The target is a response regulator receiver domain-containing protein from Mucilaginibacter.

Target sequence: MDQKNITSNILVIDDGEIDNIIFEKVVKRVMSNSNIDACYDAKSAIDKLMHISNTAPHLFPDYIFLDLTMPVMDGWDFLDEFRRLNIDPLKQSKIYLLSSSISIKDINRSRMNPLVFDFISKPMNRQKAEAIFEVS

Starting nanobody, numbered sequentially along the chain: QVQLVESGGGLVQAGGSLRLSCAASGSISNILASGWYRQAPGKQRELVATIYSSGKTKYADSVKGRFTISRDNAKNTVYLQMNSLKPEDTAVYYCRHRVRLRGRLGSYWGQGTQVTVSS

Folding the sequences together gives this model.
């Protein structure tokens, strides 16, 4: 299987700048042929996705990693708005939720949300990234 | 190793036609969408046309009614018929197959073919 020339688009949405730096470095080592972009709040992420859809559709994410805890508009609010605006009608993106803490309520809620592919604890590390992207 | 190779580009007079082809060097399974993109010098790459596995198509407004995307699933080949060409269609045209391989999402891209439309 020749996956060397596959390009994947990845968006991380997390208000923690250090968390985004860690994510980008770890994921880039596992997915070296990837485009990784970051947003630091849910509102700007929504605006960017709408803009990409109109002007640079080849950059629309294959993967979205979404922090649950963000000020003003949290990860759950992002998911509601993402669905309401019908941002990804062809379901191109796998959406992963990120959380710093273990919460049974959040895990159960994520499993009941049809937009959510999986729930991942922070920080991102090599073992988690290899499992997510199925690197063998 | 899969490589996409575009052909059918070249120089054409305004009002003319070209047919682009995109062939794969190997077998591709689980194609979710296939498409054509273009990039003029100094500009961002833009969508021209896409055809989804469902058969649904999408076109950039600037090419609707002039360009037609089609696909031969048996050959994993995607085509772009370009009619009524204008100088503003001048660009490098890239083929894309968006795929799912063992759960991993991504795209194969071709290296591009030049289309030049002279007045």
């Amino acid at each position: 299987m020749d996956q060397k020339n596959i390009t994947s688009n990845i968006l991380v949405i997390d208000d923690g700048e250090i968390d985004n730096i860690i994510f980008e470095k770890v994921v880039k080592r596992v997915m070296s042929n990837s485009n990784i972009d970051a947003c630091y709040d849910a509102k700007s992420a929504i605006d960017k996705l709408m803009h990409i859809s109109n002007t640079a559709p080849h950059l629309f994410p294959d993967y979205i990693f979404l922090d649950l805890t963000m000020p003003v508009m949290d990860g759950w609010d992002f998911l509601d708005e993402f669905r309401r605006l019908n941002i990804d009608p062809l379901k191109q993106s796998k959406i992963y939720l990120l959380s710093s803490s273990i919460s049974i309520k959040d895990i159960n809620r994520s499993r009941m949300n049809p937009l959510v592919f999986d729930f991942i604890s922070k920080p991102m590390n090599r073992q988690k990234a290899e499992a997510i992207f199925e690197v063998s | 190793q899969v490589q996409l190779v575009e052909s059918g580009g070249g120089l054409v007079q305004a009002g003319g036609s070209l047919r682009l082809s995109c062939a794969a060097s190997g077998s591709i399974s689980n194609i979710l969408a296939s498409g054509w993109y273009r990039q003029a010098p100094g500009k961002q790459r833009e969508l021209v046309a896409t055809i989804y596995s469902s058969g649904k198509t999408k076109y950039a407004d600037s090419v609707k009614g002039r360009f037609t995307i089609s696909r031969d699933n048996a050959k994993n080949t995607v085509y772009l018929q370009m009619n009524s060409l204008k100088p503003e269609d001048t660009a490098v045209y890239y083929c894309r197959h968006r795929v799912r391989l063992r759960g991993r999402l991504g795209s194969y891209w071709g290296q591009g073919t030049q289309v030049t439309v002279s007045s």

All structures and changes in binding described here come from computation, not from measurement.

## Position 105

The first variant carries L105→S in the binder's CDR3, and its predicted affinity increases. Leucine lies against target D62, Y63 and K94, while its backbone hydrogen-bonds to target S8 and Y63. Serine keeps those bonds and adds one to K94, so a hydroxyl may suit this partly charged patch better than an aliphatic group. Binder R98 also gains hydrogen bonds to the target. The variant becomes the incumbent, the best design so far.

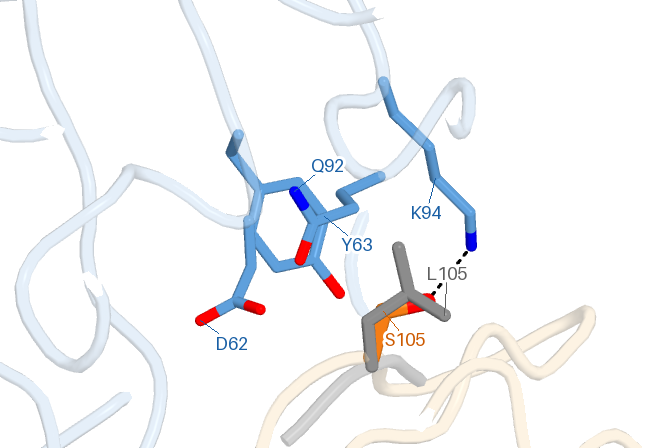
L105→S near target D62, Y63 and K94, with the old side chain gray, the new one orange and target residues blue. Dashes in these pictures mark polar contacts in a single prediction; the text follows the consensus of the predictions, so the two can differ.

## Position 96

R96→N, at the base of CDR3, comes out ahead in the prediction and is kept. Arginine rests against target H58, whereas asparagine has no lasting contact with the target. Nearby, binder R98 shifts a hydrogen bond from the backbone of target P61 to that of P57. Removing a long cation may ease crowding around R98, though the contacts do not establish this.

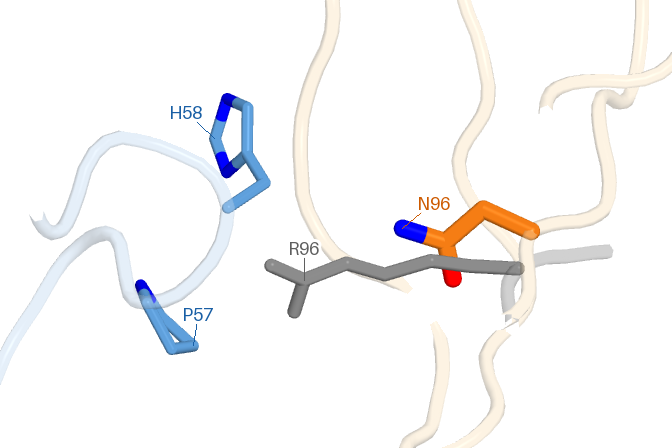
R96→N with target P57 and H58.

## Position 100

The CDR3 replacement R100→F is expected to hurt, so the incumbent stands. Arginine lies along target K94, and phenylalanine touches both K94 and Q92. The added contact does not explain the loss, but these exposed polar neighbors may offer a hydrophobic ring little burial.

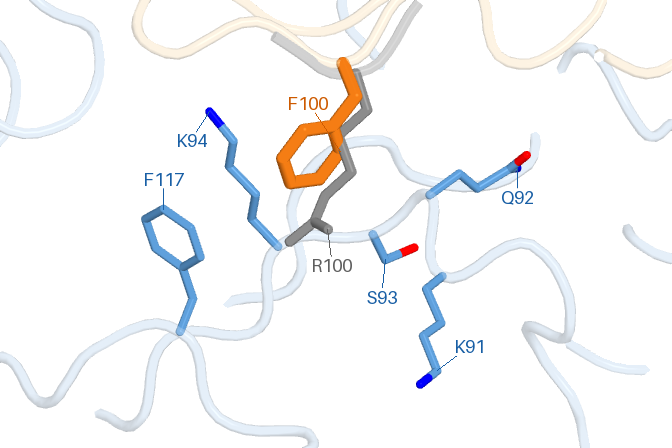
R100→F with target Q92 and K94.

## Position 98

With R98→Q in CDR3, predicted affinity is about unchanged, and arginine stays. It forms a salt bridge with target D62, hydrogen-bonds to the backbone of P57 and H58, and leans on Q92. Glutamine engages only Q92, through packing and a hydrogen bond, which appears to be enough in this background.

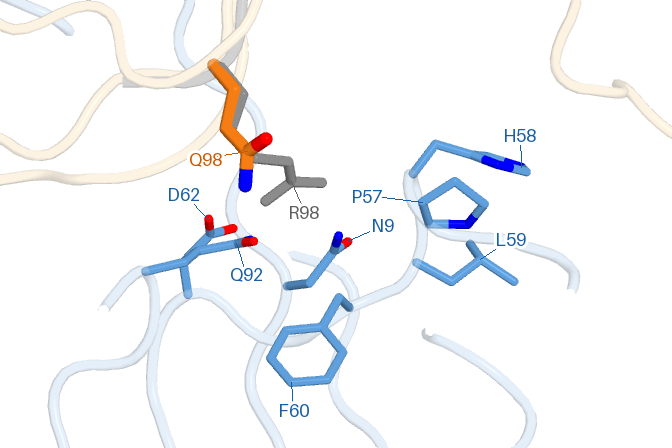
R98→Q with target P57, H58, D62 and Q92.

## Positions 52, 104 and 106

Y52→L in CDR2, combined with R104→Y and G106→N in CDR3, is strongly disfavored by the calculation and is dropped. In the incumbent, Y52 meets target L90, R104 lies across target Q3, I6 and M31, and G106 skims target I6, T7, S8 and D62. The variant cannot be placed reliably on the target, and no single replacement can be blamed.

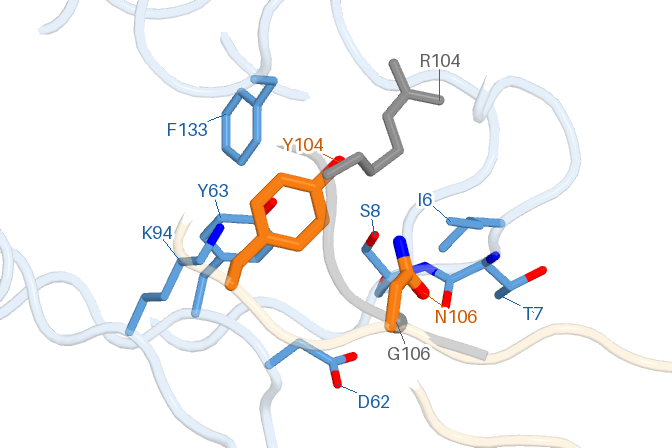
R104→Y and G106→N laid onto the incumbent's pose, near target I6, T7, S8 and D62.

## Position 105

The variant with S105→Y is predicted to bind better and becomes the incumbent. The backbone bonds to target S8 and Y63 persist. Serine's hydrogen bond to K94 gives way to a ring spread across target D62, Y63, Q92 and K94. Tyrosine plausibly suits this mixed surface by offering broad packing with a polar tip. Elsewhere, binder R102 gains a salt bridge to target E134, and binder G103 loses its backbone bond to K94.

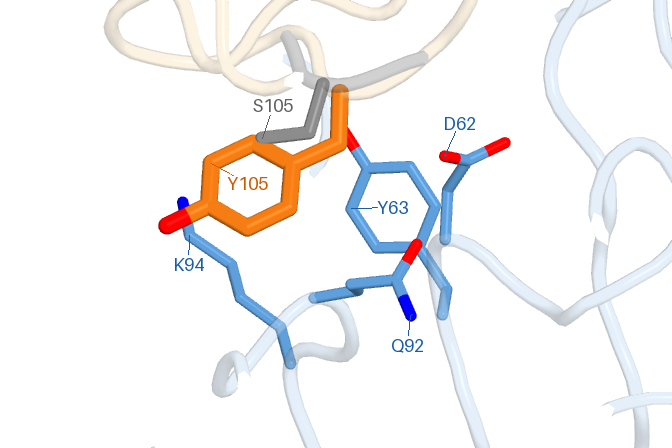
S105→Y with target D62, Y63, Q92 and K94.

## Position 32

L32→I in CDR1 leaves the prediction essentially level, and leucine is retained. Both isomers rest against target Q92, which seems indifferent to where the side chain branches.

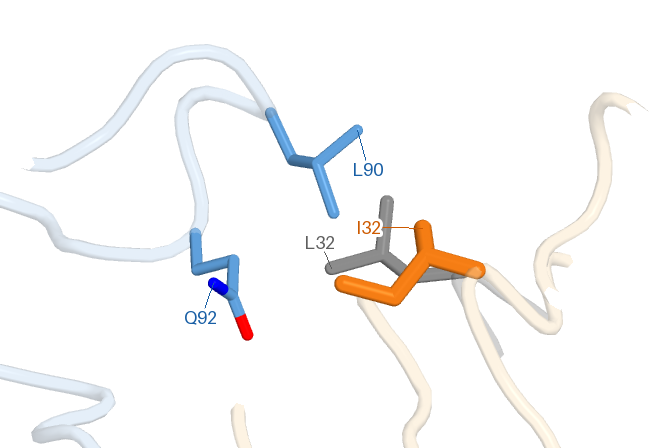
L32→I with target L90 and Q92.

## Position 104

Predicted affinity decreases sharply with R104→S, which is discarded. Arginine hydrogen-bonds to the backbone of target Q3 and lays its long chain against I6 and M31. Serine is probably too short for either role, and the calculation no longer settles on a dependable binding geometry.

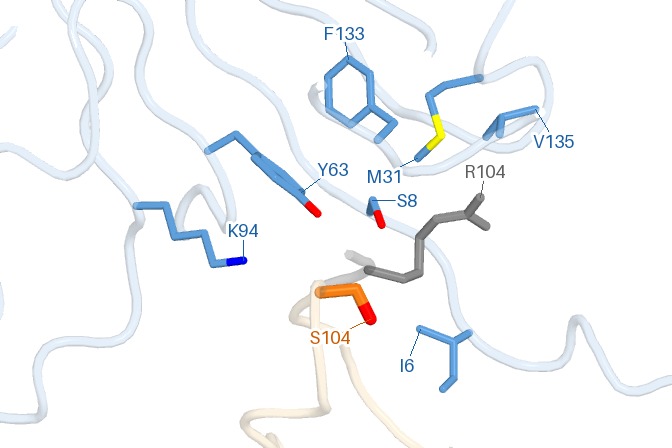
R104→S with target I6, M31 and F133.

## Position 98

R98→Q, now made alongside Y105, comes out far behind in the prediction. The incumbent's arginine pairs with target D62 and hydrogen-bonds to Q92 and the backbone of F60; with glutamine, the whole arrangement becomes uncertain. The same replacement is neutral alongside S105, so the tyrosine, which also touches D62 and Q92, may make the interface more dependent on R98. Arginine stays.

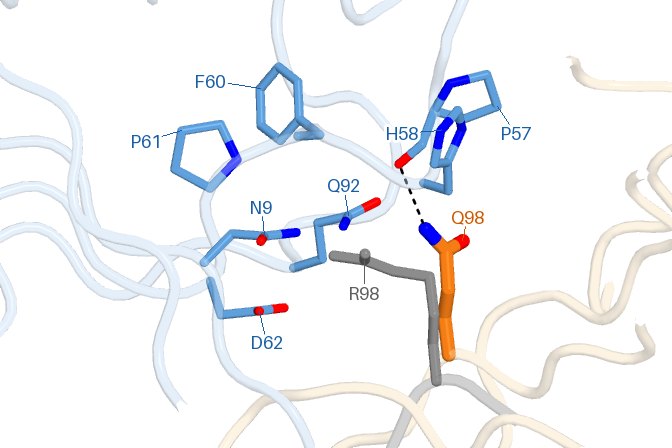
R98→Q with target F60, D62 and Q92.

## Position 98

The calculation disfavors R98→M, and it is not adopted. Methionine still reaches target Q92 but makes neither the salt bridge to D62 nor the hydrogen bonds to F60 and Q92. Binder R104 also loses its bond to target Q3. Length without a charged, hydrogen-bonding end appears insufficient here.

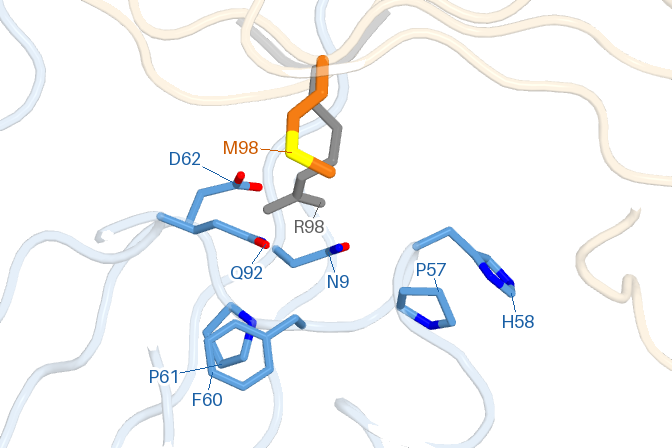
R98→M with target F60, D62 and Q92.

## Position 105

Y105→R is predicted to bind worse, leaving tyrosine in place. Arginine preserves the backbone bonds and most of the packing, and adds a hydrogen bond to the backbone of target Q92. However, it brings a positive charge close to target K94, a likely penalty. Binder R98 also loses its bond to Q92, and binder R102 its salt bridge to target E134.

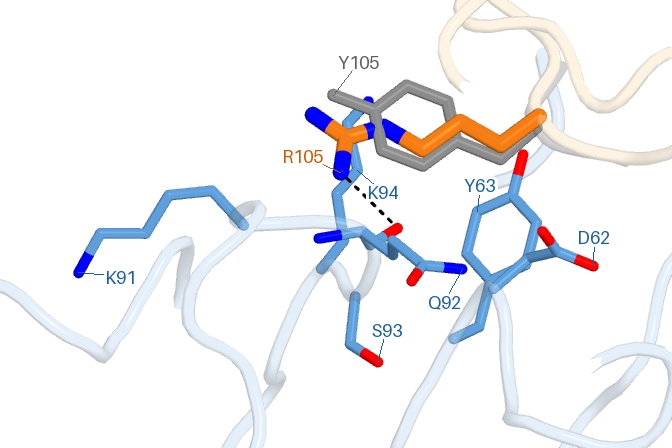
Y105→R with target D62, Y63, Q92 and K94.

## Positions 100, 104 and 108

Together, the CDR3 replacements R100→I, R104→D and Y108→S are expected to hurt greatly, and none is kept. R100 has no stable contact in the incumbent, but R104 engages target Q3, I6 and M31, and Y108 covers target N5 and I6. The variant has no trustworthy placement. Shortening both side chains over I6 could be responsible, although the effects cannot be separated.

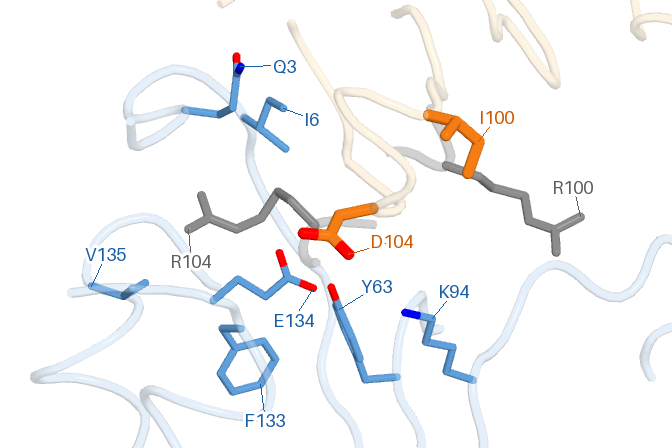
R104→D and R100→I laid onto the incumbent's pose, near target Q3, I6 and K94.

## Positions 103, 105 and 107

A variant combining G103→N, Y105→S and S107→D in CDR3 falls far behind in the prediction and is set aside. Before the change, G103 grazes target Y63, F133 and E134, Y105 covers the patch around target Y63, and S107 pairs backbone to backbone with target T7. Afterward, the binding geometry is unresolved. Serine at 105 supports a defined complex in earlier variants, so the other replacements probably contribute.

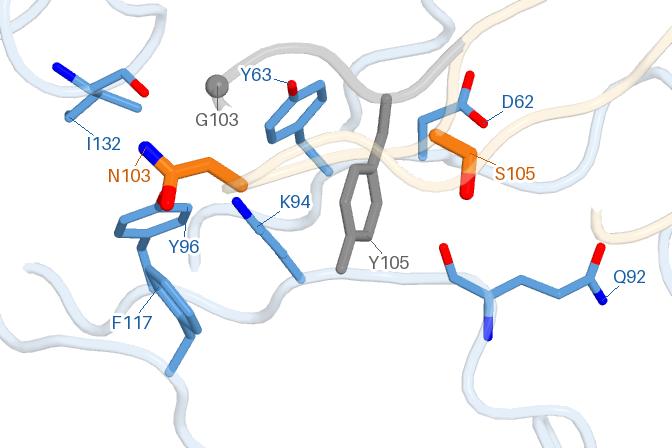
Y105→S and G103→N laid onto the incumbent's pose, near target D62, Y63 and K94.

## Position 105

Under Y105→T, predicted affinity decreases, and the incumbent holds. Threonine keeps the backbone bonds and the contacts with target D62 and Y63, and like serine it hydrogen-bonds to K94. It lacks the ring's packing against Q92 and K94, while binder R98 loses its bond to target F60. A small hydroxyl residue seems unable to match tyrosine's coverage.

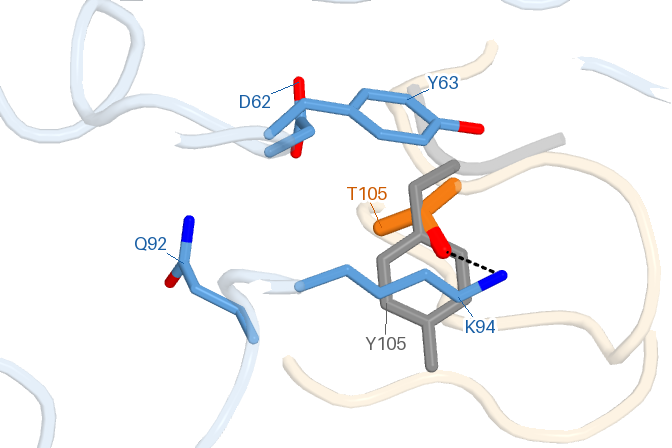
Y105→T with target D62, Y63, Q92 and K94.

## Position 104

R104→I is predicted to bind much worse and is rejected. Arginine's contacts with target Q3, I6 and M31 give way to a complex that cannot be modelled with confidence. Since both serine and isoleucine fare badly, the site probably needs reach and a polar end, beyond simple hydrophobicity.

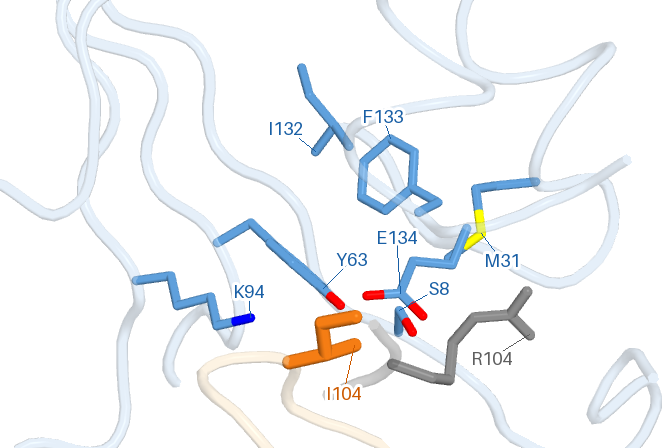
R104→I laid onto the incumbent's pose, near target M31, Y63 and F133.

## Positions 52, 102 and 103

Y52→T in CDR2, with R102→K and G103→Y in CDR3, is favored by the calculation and becomes the incumbent. Threonine keeps the contact with target L90. Lysine gives up the salt bridge to target E134 and only brushes K94, while Y103 touches target Q3, Y63 and F133 lightly, much as glycine grazes its neighbors.

The gain may be indirect. Binder R104 moves its hydrogen bond from the backbone of target Q3 to that of F133, binder Y37 gains one to the backbone of target H58, and binder R98 adds packing against target Q92. No replacement can be credited alone.

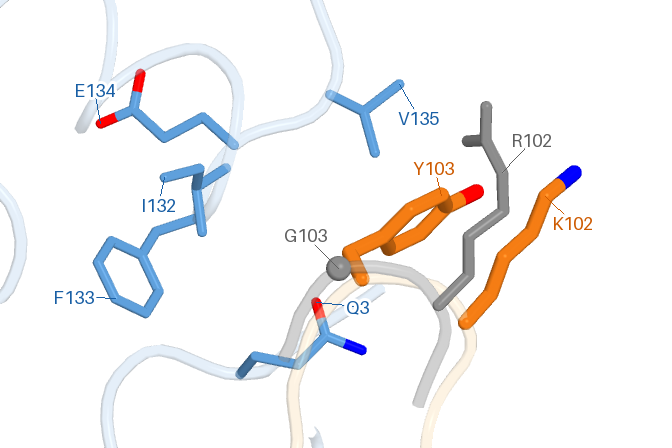
G103→Y and R102→K with target Q3, F133 and E134.

## Positions 98, 104 and 108

The CDR3 combination R98→Q, R104→S and Y108→E is heavily disfavored in the prediction and is not carried forward. It removes the side chains that engage target F60, D62 and Q92 (R98), Q3, I6, M31 and F133 (R104), and N5 and I6 (Y108), and no credible complex emerges. The first two replacements are each damaging alone alongside Y105, so little can be concluded about the glutamate.

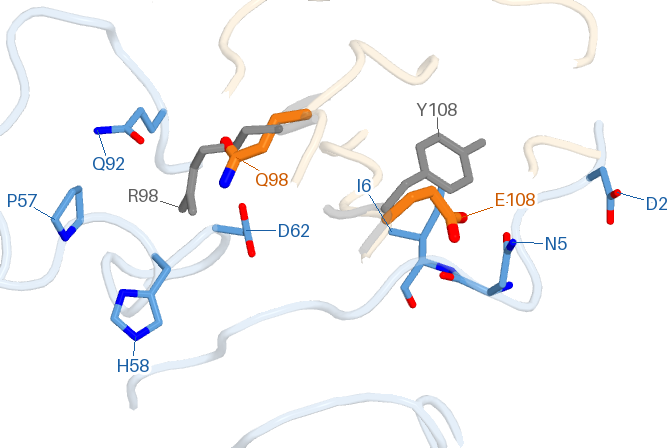
R98→Q and Y108→E laid onto the incumbent's pose, near target N5, I6, D62 and Q92.

## What the predictions favor

The best design carries Y52→T, R96→N, R102→K, G103→Y and L105→Y. It is predicted to bind far better than the starting nanobody, with a confidently modelled interface.

Final sequence: QVQLVESGGGLVQAGGSLRLSCAASGSISNILASGWYRQAPGKQRELVATITSSGKTKYADSVKGRFTISRDNAKNTVYLQMNSLKPEDTAVYYCNHRVRLKYRYGSYWGQGTQVTVSS

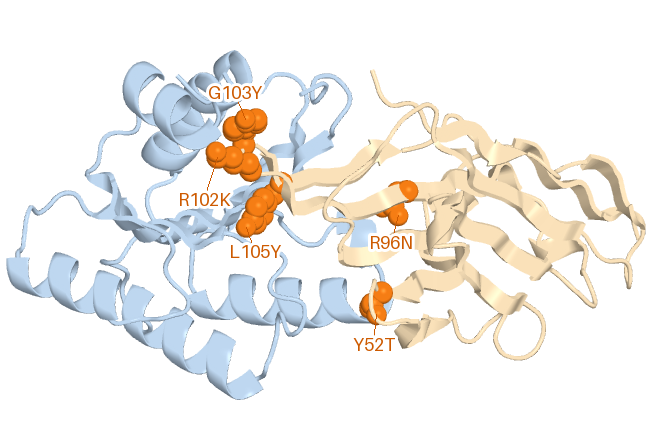
The final complex, with the target pale blue, the binder pale orange and side chains that differ from the start as orange spheres.

The predictions favor a CDR3 whose backbone bonds to the target's strands, through position 105 to S8 and Y63 and through position 107 to T7. Tyrosine is the best side chain tried at 105, covering target D62, Y63 and K94. Alongside it, arginine is preferred at 98, pairing with target D62 and bonding to F60 and Q92. Position 104 also favors arginine, whose chain lies over target I6 and M31 while it reaches a backbone hydrogen-bond partner.

Around this core, binder Y108 covers target N5 and I6, and framework residues Y37 and W109 meet target H58, though none is tested alone. Position 96 does better with asparagine than arginine, position 32 accepts leucine or isoleucine, and the salt bridge to target E134 appears dispensable.

The calculations argue against shortening R104, neutralizing R98 once Y105 is present, placing a cation at 105 beside target K94, and putting phenylalanine at 100.